Client: The target is a MarR family DNA-binding transcriptional regulator from Lactobacillaceae, and the binder is a nanobody, numbered sequentially.

The target's sequence is MSNSQEIQELMHQVSYYYRHQLVKDMPITMPQAHVLRIVHQTPGIIQSDLARLLHRRNPTISNILVNLEKQELIERKVPADNVRAKEIYLTAKGEDLCNSMLKKFKSYDGILTKNLDDQDQLELIRILKKIVASD

The nanobody starts as QVQLVESGGGLVQAGGSLRLSCAASGISVRFDTMAWYRQDPGKQRALVARIFGDGATRYDDSVKGRFTISRDNAKNTVHLQMNSLKPEDTAVYYCNALSFGFPGTYWGQGTQVTVSS

A model of the two together, with the target as the first chain:
Amino acid sequence: MSNSQEIQELMHQVSYYYRHQLVKDMPITMPQAHVLRIVHQTPGIIQSDLARLLHRRNPTISNILVNLEKQELIERKVPADNVRAKEIYLTAKGEDLCNSMLKKFKSYDGILTKNLDDQDQLELIRILKKIVASD
Amino acid sequence: QVQLVESGGGLVQAGGSLRLSCAASGISVRFDTMAWYRQDPGKQRALVARIFGDGATRYDDSVKGRFTISRDNAKNTVHLQMNSLKPEDTAVYYCNALSFGFPGTYWGQGTQVTVSS
Repeated sequence: MSNSQEIQELMHQVSYYYRHQLVKDMPITMPQAHVLRIVHQTPGIIQSDLARLLHRRNPTISNILVNLEKQELIERKVPADNVRAKEIYLTAKGEDLCNSMLKKFKSYDGILTKNLDDQDQLELIRILKKIVASD
Repeated sequence: QVQLVESGGGLVQAGGSLRLSCAASGISVRFDTMAWYRQDPGKQRALVARIFGDGATRYDDSVKGRFTISRDNAKNTVHLQMNSLKPEDTAVYYCNALSFGFPGTYWGQGTQVTVSS
């Protein structure tokens, strides 16, 4: 395995670990949590933009939205000027759940860094910034 | 750590142009979804333009053909080119970043755009 291949595998594992820790005790799936977070941040988002943001196919997003609507966590509204694009909003119940998620995120502060000293953390930040910098 | 700093707002006559800039630090604009919102007094912020991580764009119908959102990865900035400005374009404009990390979204402090008749 090349260093490039090993880095790709480790990045995948770190991402998987972090995201699973964030939702493992929540009454929703990780995809559902992600949708709720985006709707919380961008009220009135339409389904096609949500699918693009999440890099998911429209049928997959549609299934998530149906389940969230059945759980009374979101509602969909038809705008007066565009009957083909429903706007998605959180309900009061959905807002409460998102606030609980934010509290949980704060309680998980340091989950990725607890075994890293300050020098490790600074070096990791430097390296990750180089990886995401534009060419 | 994440900061979004808008610039380029100001007073302009109808029919004129402005170029808004949003300098980002603490995140990379290359992969995140970036957007410009506007806020009218007493109203919620409304989407003006969005650029997704894959480069696709979305515009509010009222600005299509007049405004262009773009990304400069080398400078880590996002721009809104505003042409053929109208008095109804007068608002505070905010840069927005939708990050998948915690806490998930970031806003600039806003820049005033005023279009006189």

Where does it sit?

Consultant: Against the target's helical residues R37, Q41, D49, R52, L53, L102 and F105, nearby loops, and the C-terminal end. All structures and outcomes here are computed predictions, untested by experiment. Each trial is compared with the parent sequence, the best design so far.

Client: What does F100L, in CDR3, do to binding?

Consultant: It is predicted to strengthen it. The phenylalanine rests on target H34, whereas leucine only grazes H34, R37, L53 and H55. Binder F102 gains packing on target M30 and H34, so the smaller side chain may make room for it. F100L joins the parent sequence.

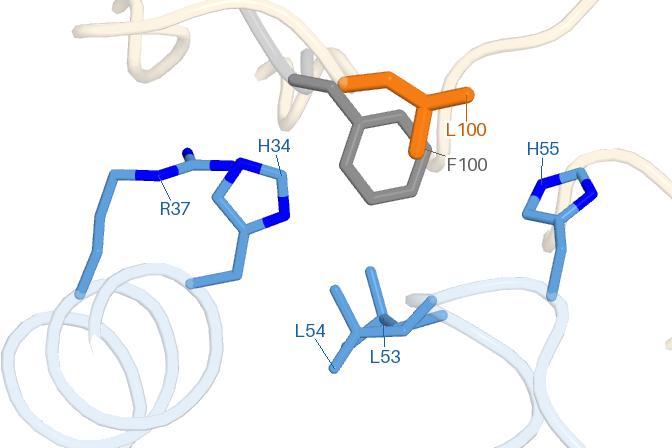
F100L beside target H34, R37, L53 and H55, with the old side chain gray, the new one orange and target residues blue. Only one of the repeated predictions is pictured each time, with dashes for its possible hydrogen bonds; the discussion ignores those that don't recur across predictions.

Client: With F31I in CDR1, would you call the result a stronger or weaker binder?

Consultant: Neither; the prediction is comparable. Both side chains pack on target V132, which apparently accepts an aromatic or a branched hydrophobic partner. F31 stays.

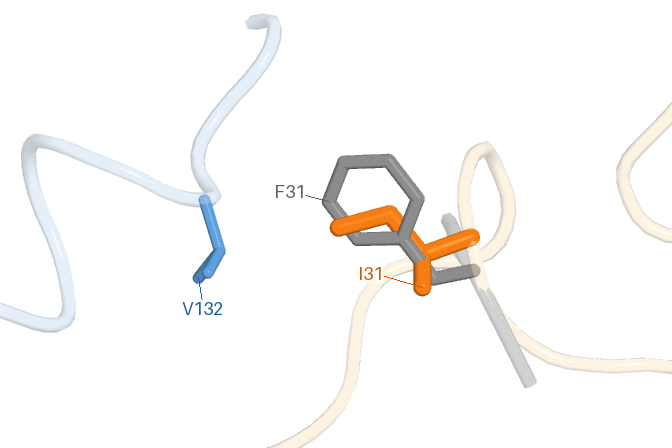
F31I beside target V132.

Client: Would the nanobody bind better or worse after S28N, also in CDR1?

Consultant: It should be similar. Serine has no lasting target contact, and asparagine merely brushes target V132. The parent sequence is unchanged.

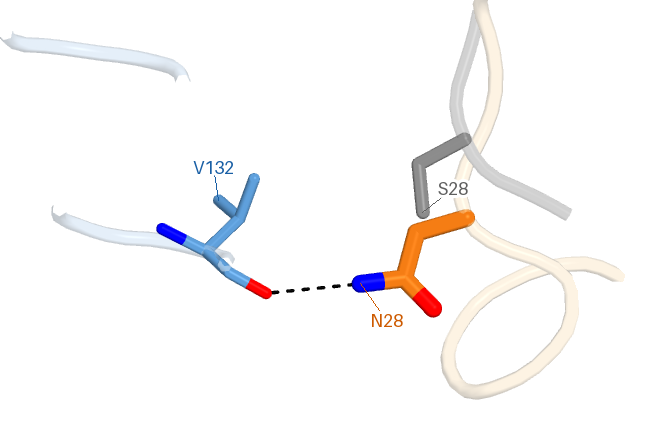
S28N beside target V132.

Client: Describe how S28N/L98A binds compared with the parent sequence.

Consultant: More tightly, in the prediction. In CDR3, L98 packs on target Q41 and L53, while alanine makes only light contact. Binder R50 gains packing on target I45 and a salt bridge to D49. Since S28N alone is neutral, L98A probably drives the gain, perhaps by letting the surfaces settle together. Both mutations carry forward.

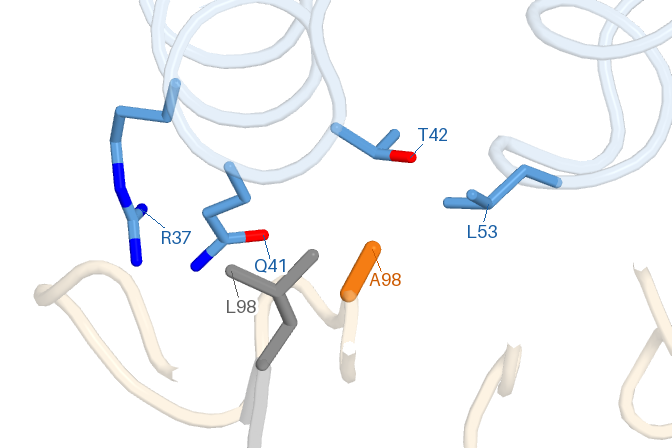
L98A among target R37, Q41, T42 and L53.

Client: Following A56V/T57A in CDR2, how does the binder compare?

Consultant: It is expected to bind comparably. Valine packs on target R52 as alanine does, and binder position 57 has no stable contact either way. Other contacts shuffle without net benefit, so neither mutation is kept.

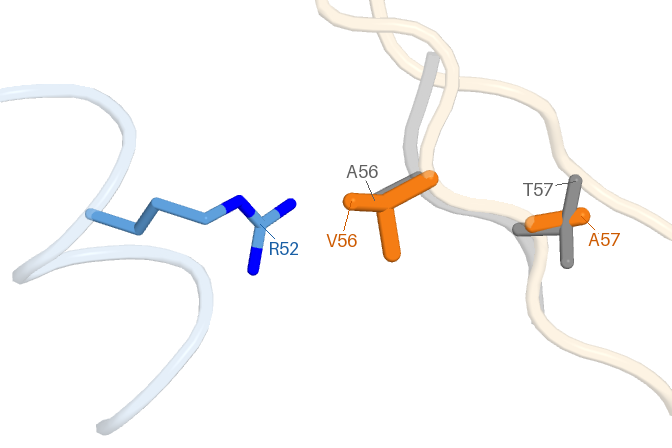
A56V/T57A near target R52, with the old binder laid onto the new pose.

Client: Does D54S/R58K, in CDR2, still hold onto the target as well?

Consultant: No, it is predicted to hold far less well, and no reliable pose emerges. In the parent sequence, binder D54 forms a salt bridge with target R52, while binder R58 pairs with D49 and packs on I46. Serine drops the charge and lysine lacks arginine's broad hydrogen-bonding head, so either could be responsible.

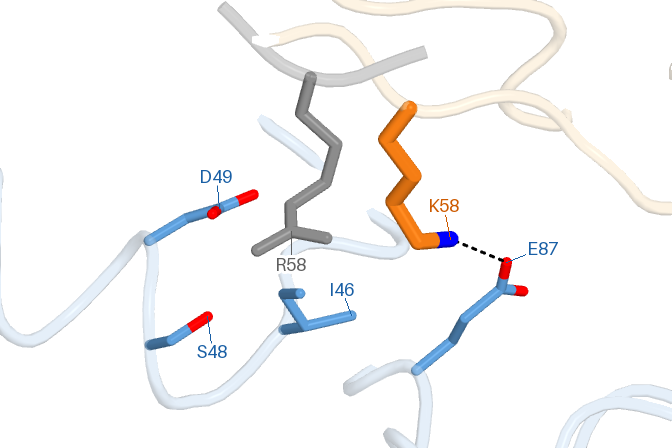
R58K near target I46, S48, D49 and E87.

Client: What does A56V/T105D do to binding?

Consultant: It weakens predicted binding greatly. Valine still meets target R52. In CDR3, threonine packs on target H40 and Q41, but aspartate keeps only Q41, and binder R50 loses its salt bridge to D49. Given A56V's earlier tolerance, I suspect the new charge, though it is not isolated. The pair is dropped.

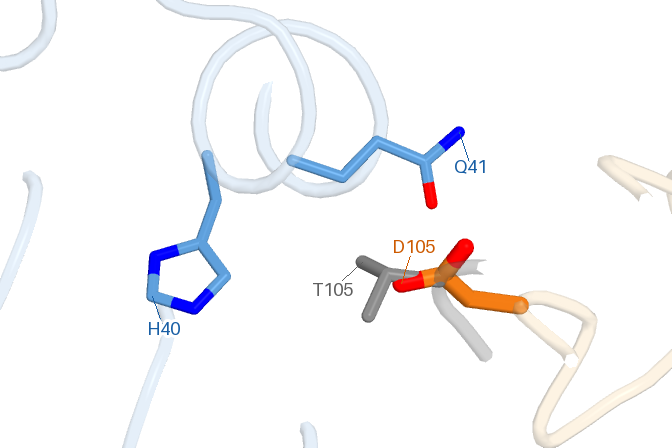
T105D beside target H40 and Q41.

Client: Would D32Y/A56V make a stronger or weaker binder?

Consultant: Much weaker, by prediction. Valine again packs on target R52, and CDR1 position 32 has no steady contact before or after, so direct contacts don't explain it. Hydrogen bonds to the target backbone at Q41 and P43 disappear, perhaps because tyrosine disturbs the binder's loops. Neither mutation is kept.

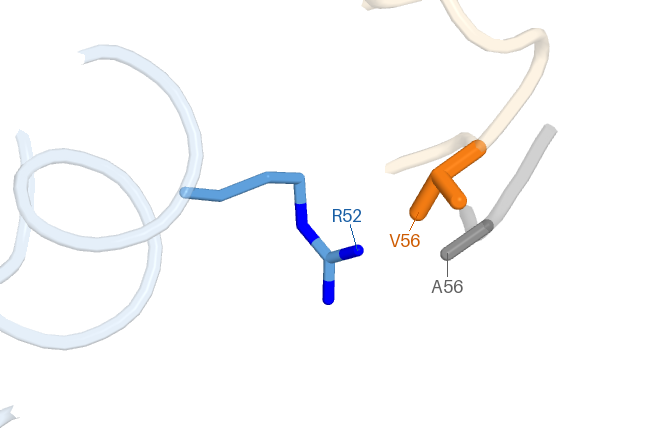
A56V beside target R52.

Client: Would it bind better or worse after S99V/G104Q in CDR3?

Consultant: Worse, the prediction suggests. Valine keeps serine's backbone hydrogen bond to target Q41. Glutamine gives up glycine's backbone bond to Q41 and packs on target L102 and F105 instead, and the pose shifts. There may be little room for that side chain. The parent sequence stands.

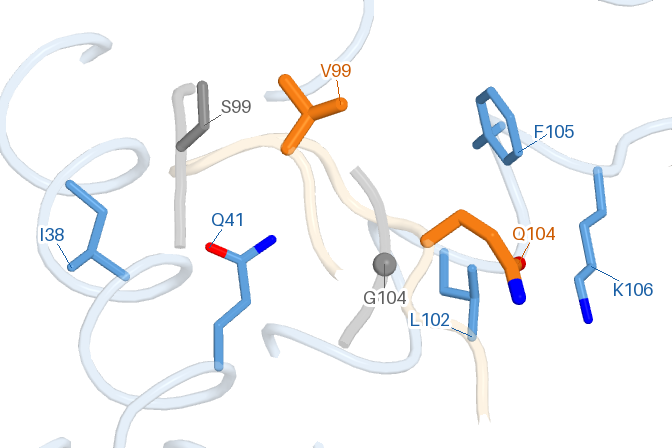
S99V/G104Q among target I38, Q41, L102, F105 and K106.

Client: Describe how G53P/A56V, in CDR2, binds compared with the parent sequence.

Consultant: It is modelled to bind more tightly. Glycine has no steady contact, whereas proline packs on target L53, and valine stays against R52. Binder T33 and R50 now rest on target T42. Proline plausibly adds hydrophobic contact and stiffens the loop, though it is not tried alone. Both mutations enter the parent sequence.

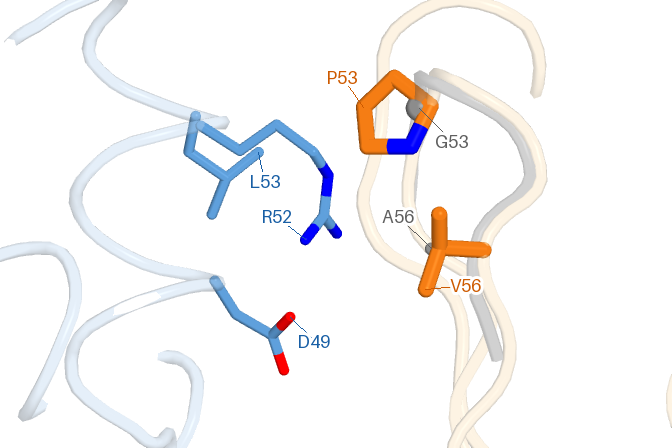
G53P/A56V by target D49, R52 and L53, with the old binder laid onto the new pose.

Client: Following F31Y/P53W, how does the binder compare?

Consultant: Its predicted binding is far worse. Tyrosine leaves target V132 and just skims H55. Tryptophan trades proline's packing on target L53 for hydrogen bonds to H55 and the R52 backbone, while binder contacts with target T42 and P43 are lost. Added bulk may pull the binder off its seat, so both are rejected.

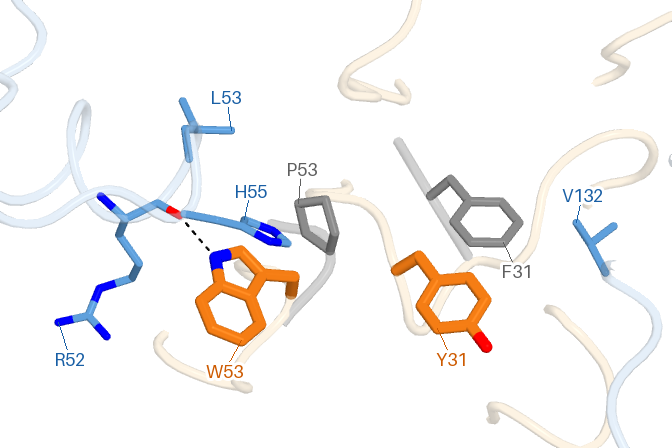
F31Y/P53W with target R52, L53, H55 and V132.

Client: Does R58Y/A98T hold on as well as before?

Consultant: No, far less well in the prediction, with no dependable pose. Tyrosine cannot reproduce binder R58's salt bridge to target D49, and threonine may crowd the spot where alanine packs on target Q41. Either could hurt, and neither is retained.

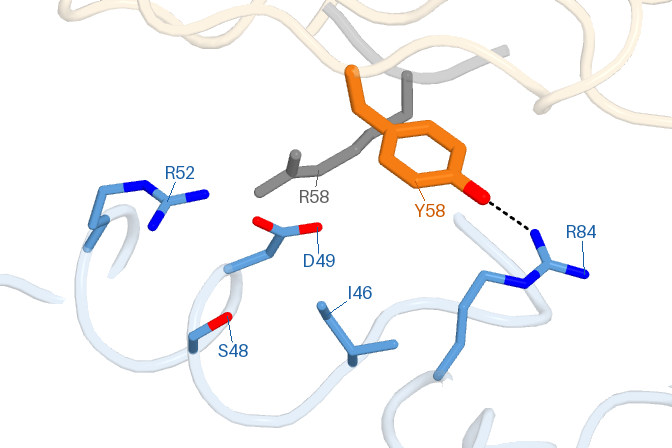
R58Y near target I46, S48, D49, R52 and R84.

Client: What does R50V/F52Y, in CDR2, do to binding?

Consultant: It is expected to weaken it. Arginine packs on target T42 and hydrogen-bonds to the P43 backbone; valine does neither. Tyrosine keeps phenylalanine's packing on target I45, D49 and L53, adding R52 and a hydrogen bond to D49. Arginine's lost reach may outweigh those gains, and the parent sequence stays.

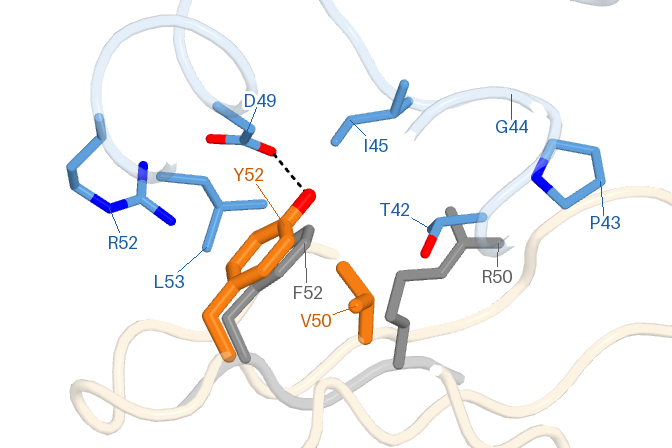
R50V/F52Y among target T42, P43, I45, D49, R52 and L53.

Client: Would you call R30Y/A98S stronger or weaker?

Consultant: Far weaker, as computed. In CDR1, R30 hydrogen-bonds to the target's V132 backbone and packs on S134, and tyrosine loses both. Serine swaps alanine's packing on target Q41 for a bond to its backbone, while binder F102 loses its own bond to Q41. The cost may come from either site, and both mutations are dropped.

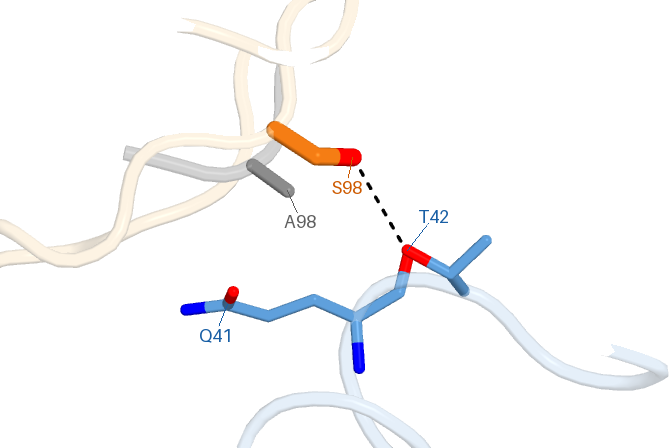
A98S beside target Q41 and T42.

Client: Would it bind better or worse after F31M?

Consultant: Worse, according to the prediction. Methionine only grazes target V132, and binder F52 slips off target L53. A flexible chain may fill this spot less well than phenylalanine or isoleucine. F31 remains.

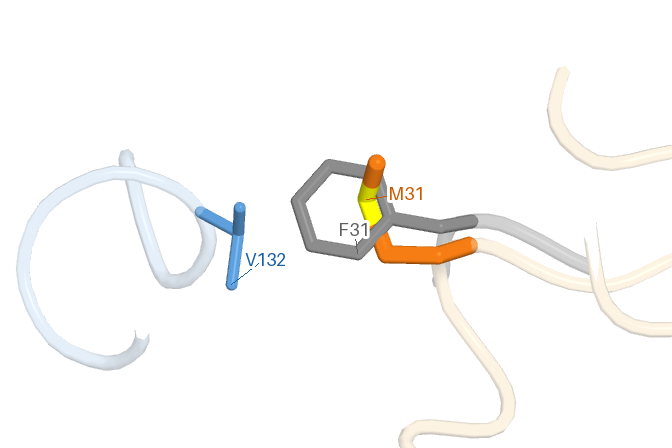
F31M beside target V132.

Client: Describe how F52L/G104S binds compared with the parent sequence.

Consultant: More weakly, in the model. Leucine keeps target D49 and L53 and adds R52, but loses I45. Serine preserves glycine's backbone bond to target Q41, yet binder F102 comes off target L102, and binder P103 off R37. Losing the ring or crowding CDR3 could each explain it, so neither is kept.

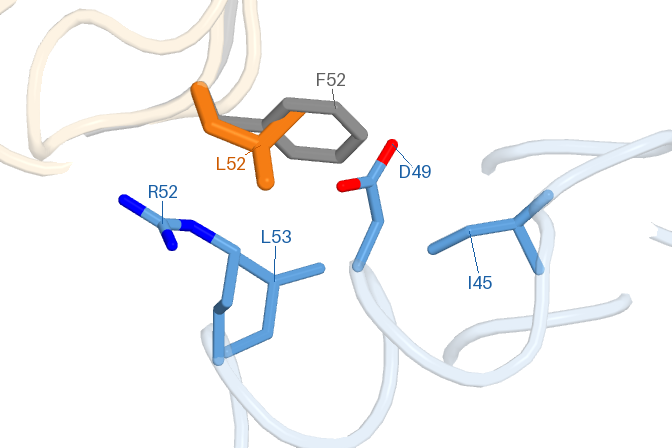
F52L among target I45, D49, R52 and L53.

Client: Which design is best overall?

Consultant: The one carrying S28N/G53P/A56V/L98A/F100L, predicted to bind far better than the start, with a confidently modelled interface.

Its sequence is QVQLVESGGGLVQAGGSLRLSCAASGINVRFDTMAWYRQDPGKQRALVARIFPDGVTRYDDSVKGRFTISRDNAKNTVHLQMNSLKPEDTAVYYCNAASLGFPGTYWGQGTQVTVSS

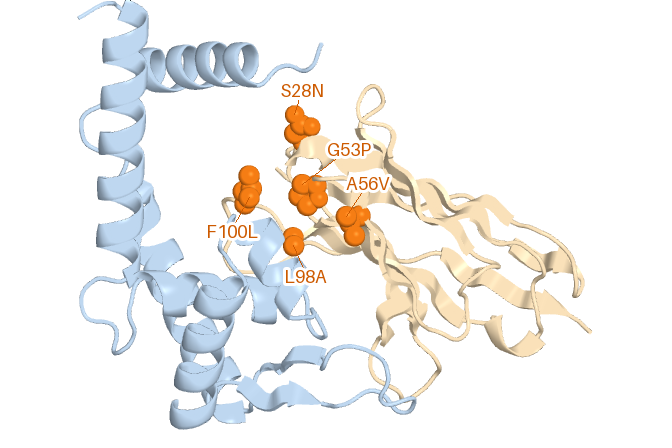
The final complex, with the target pale blue, the binder pale orange and side chains that differ from the start as orange spheres.

Client: What does this target want from a binder?

Consultant: The predictions favor a compact CDR3 whose backbone hydrogen-bonds to target Q41 and R37. That means binder A98, L100 and G104, with T105 against Q41, and F102 and P103 covering target L102 and F105.

In CDR2, they favor complementary charges, with binder D54 facing target R52 and binder R58 facing D49. Binder R50 reaches target T42 and P43, the F52 ring spans target I45 and L53, and binder P53 adds compact packing on L53. In CDR1, they favor R30 at the target's C-terminal end and phenylalanine, or probably isoleucine, at 31 against target V132.

They disfavor methionine at binder position 31. Less certainly, because these mutations come in pairs, they argue against replacing those charged residues, adding large aromatics at 32 or 53, enlarging A98 or G104, or putting an acid at 105.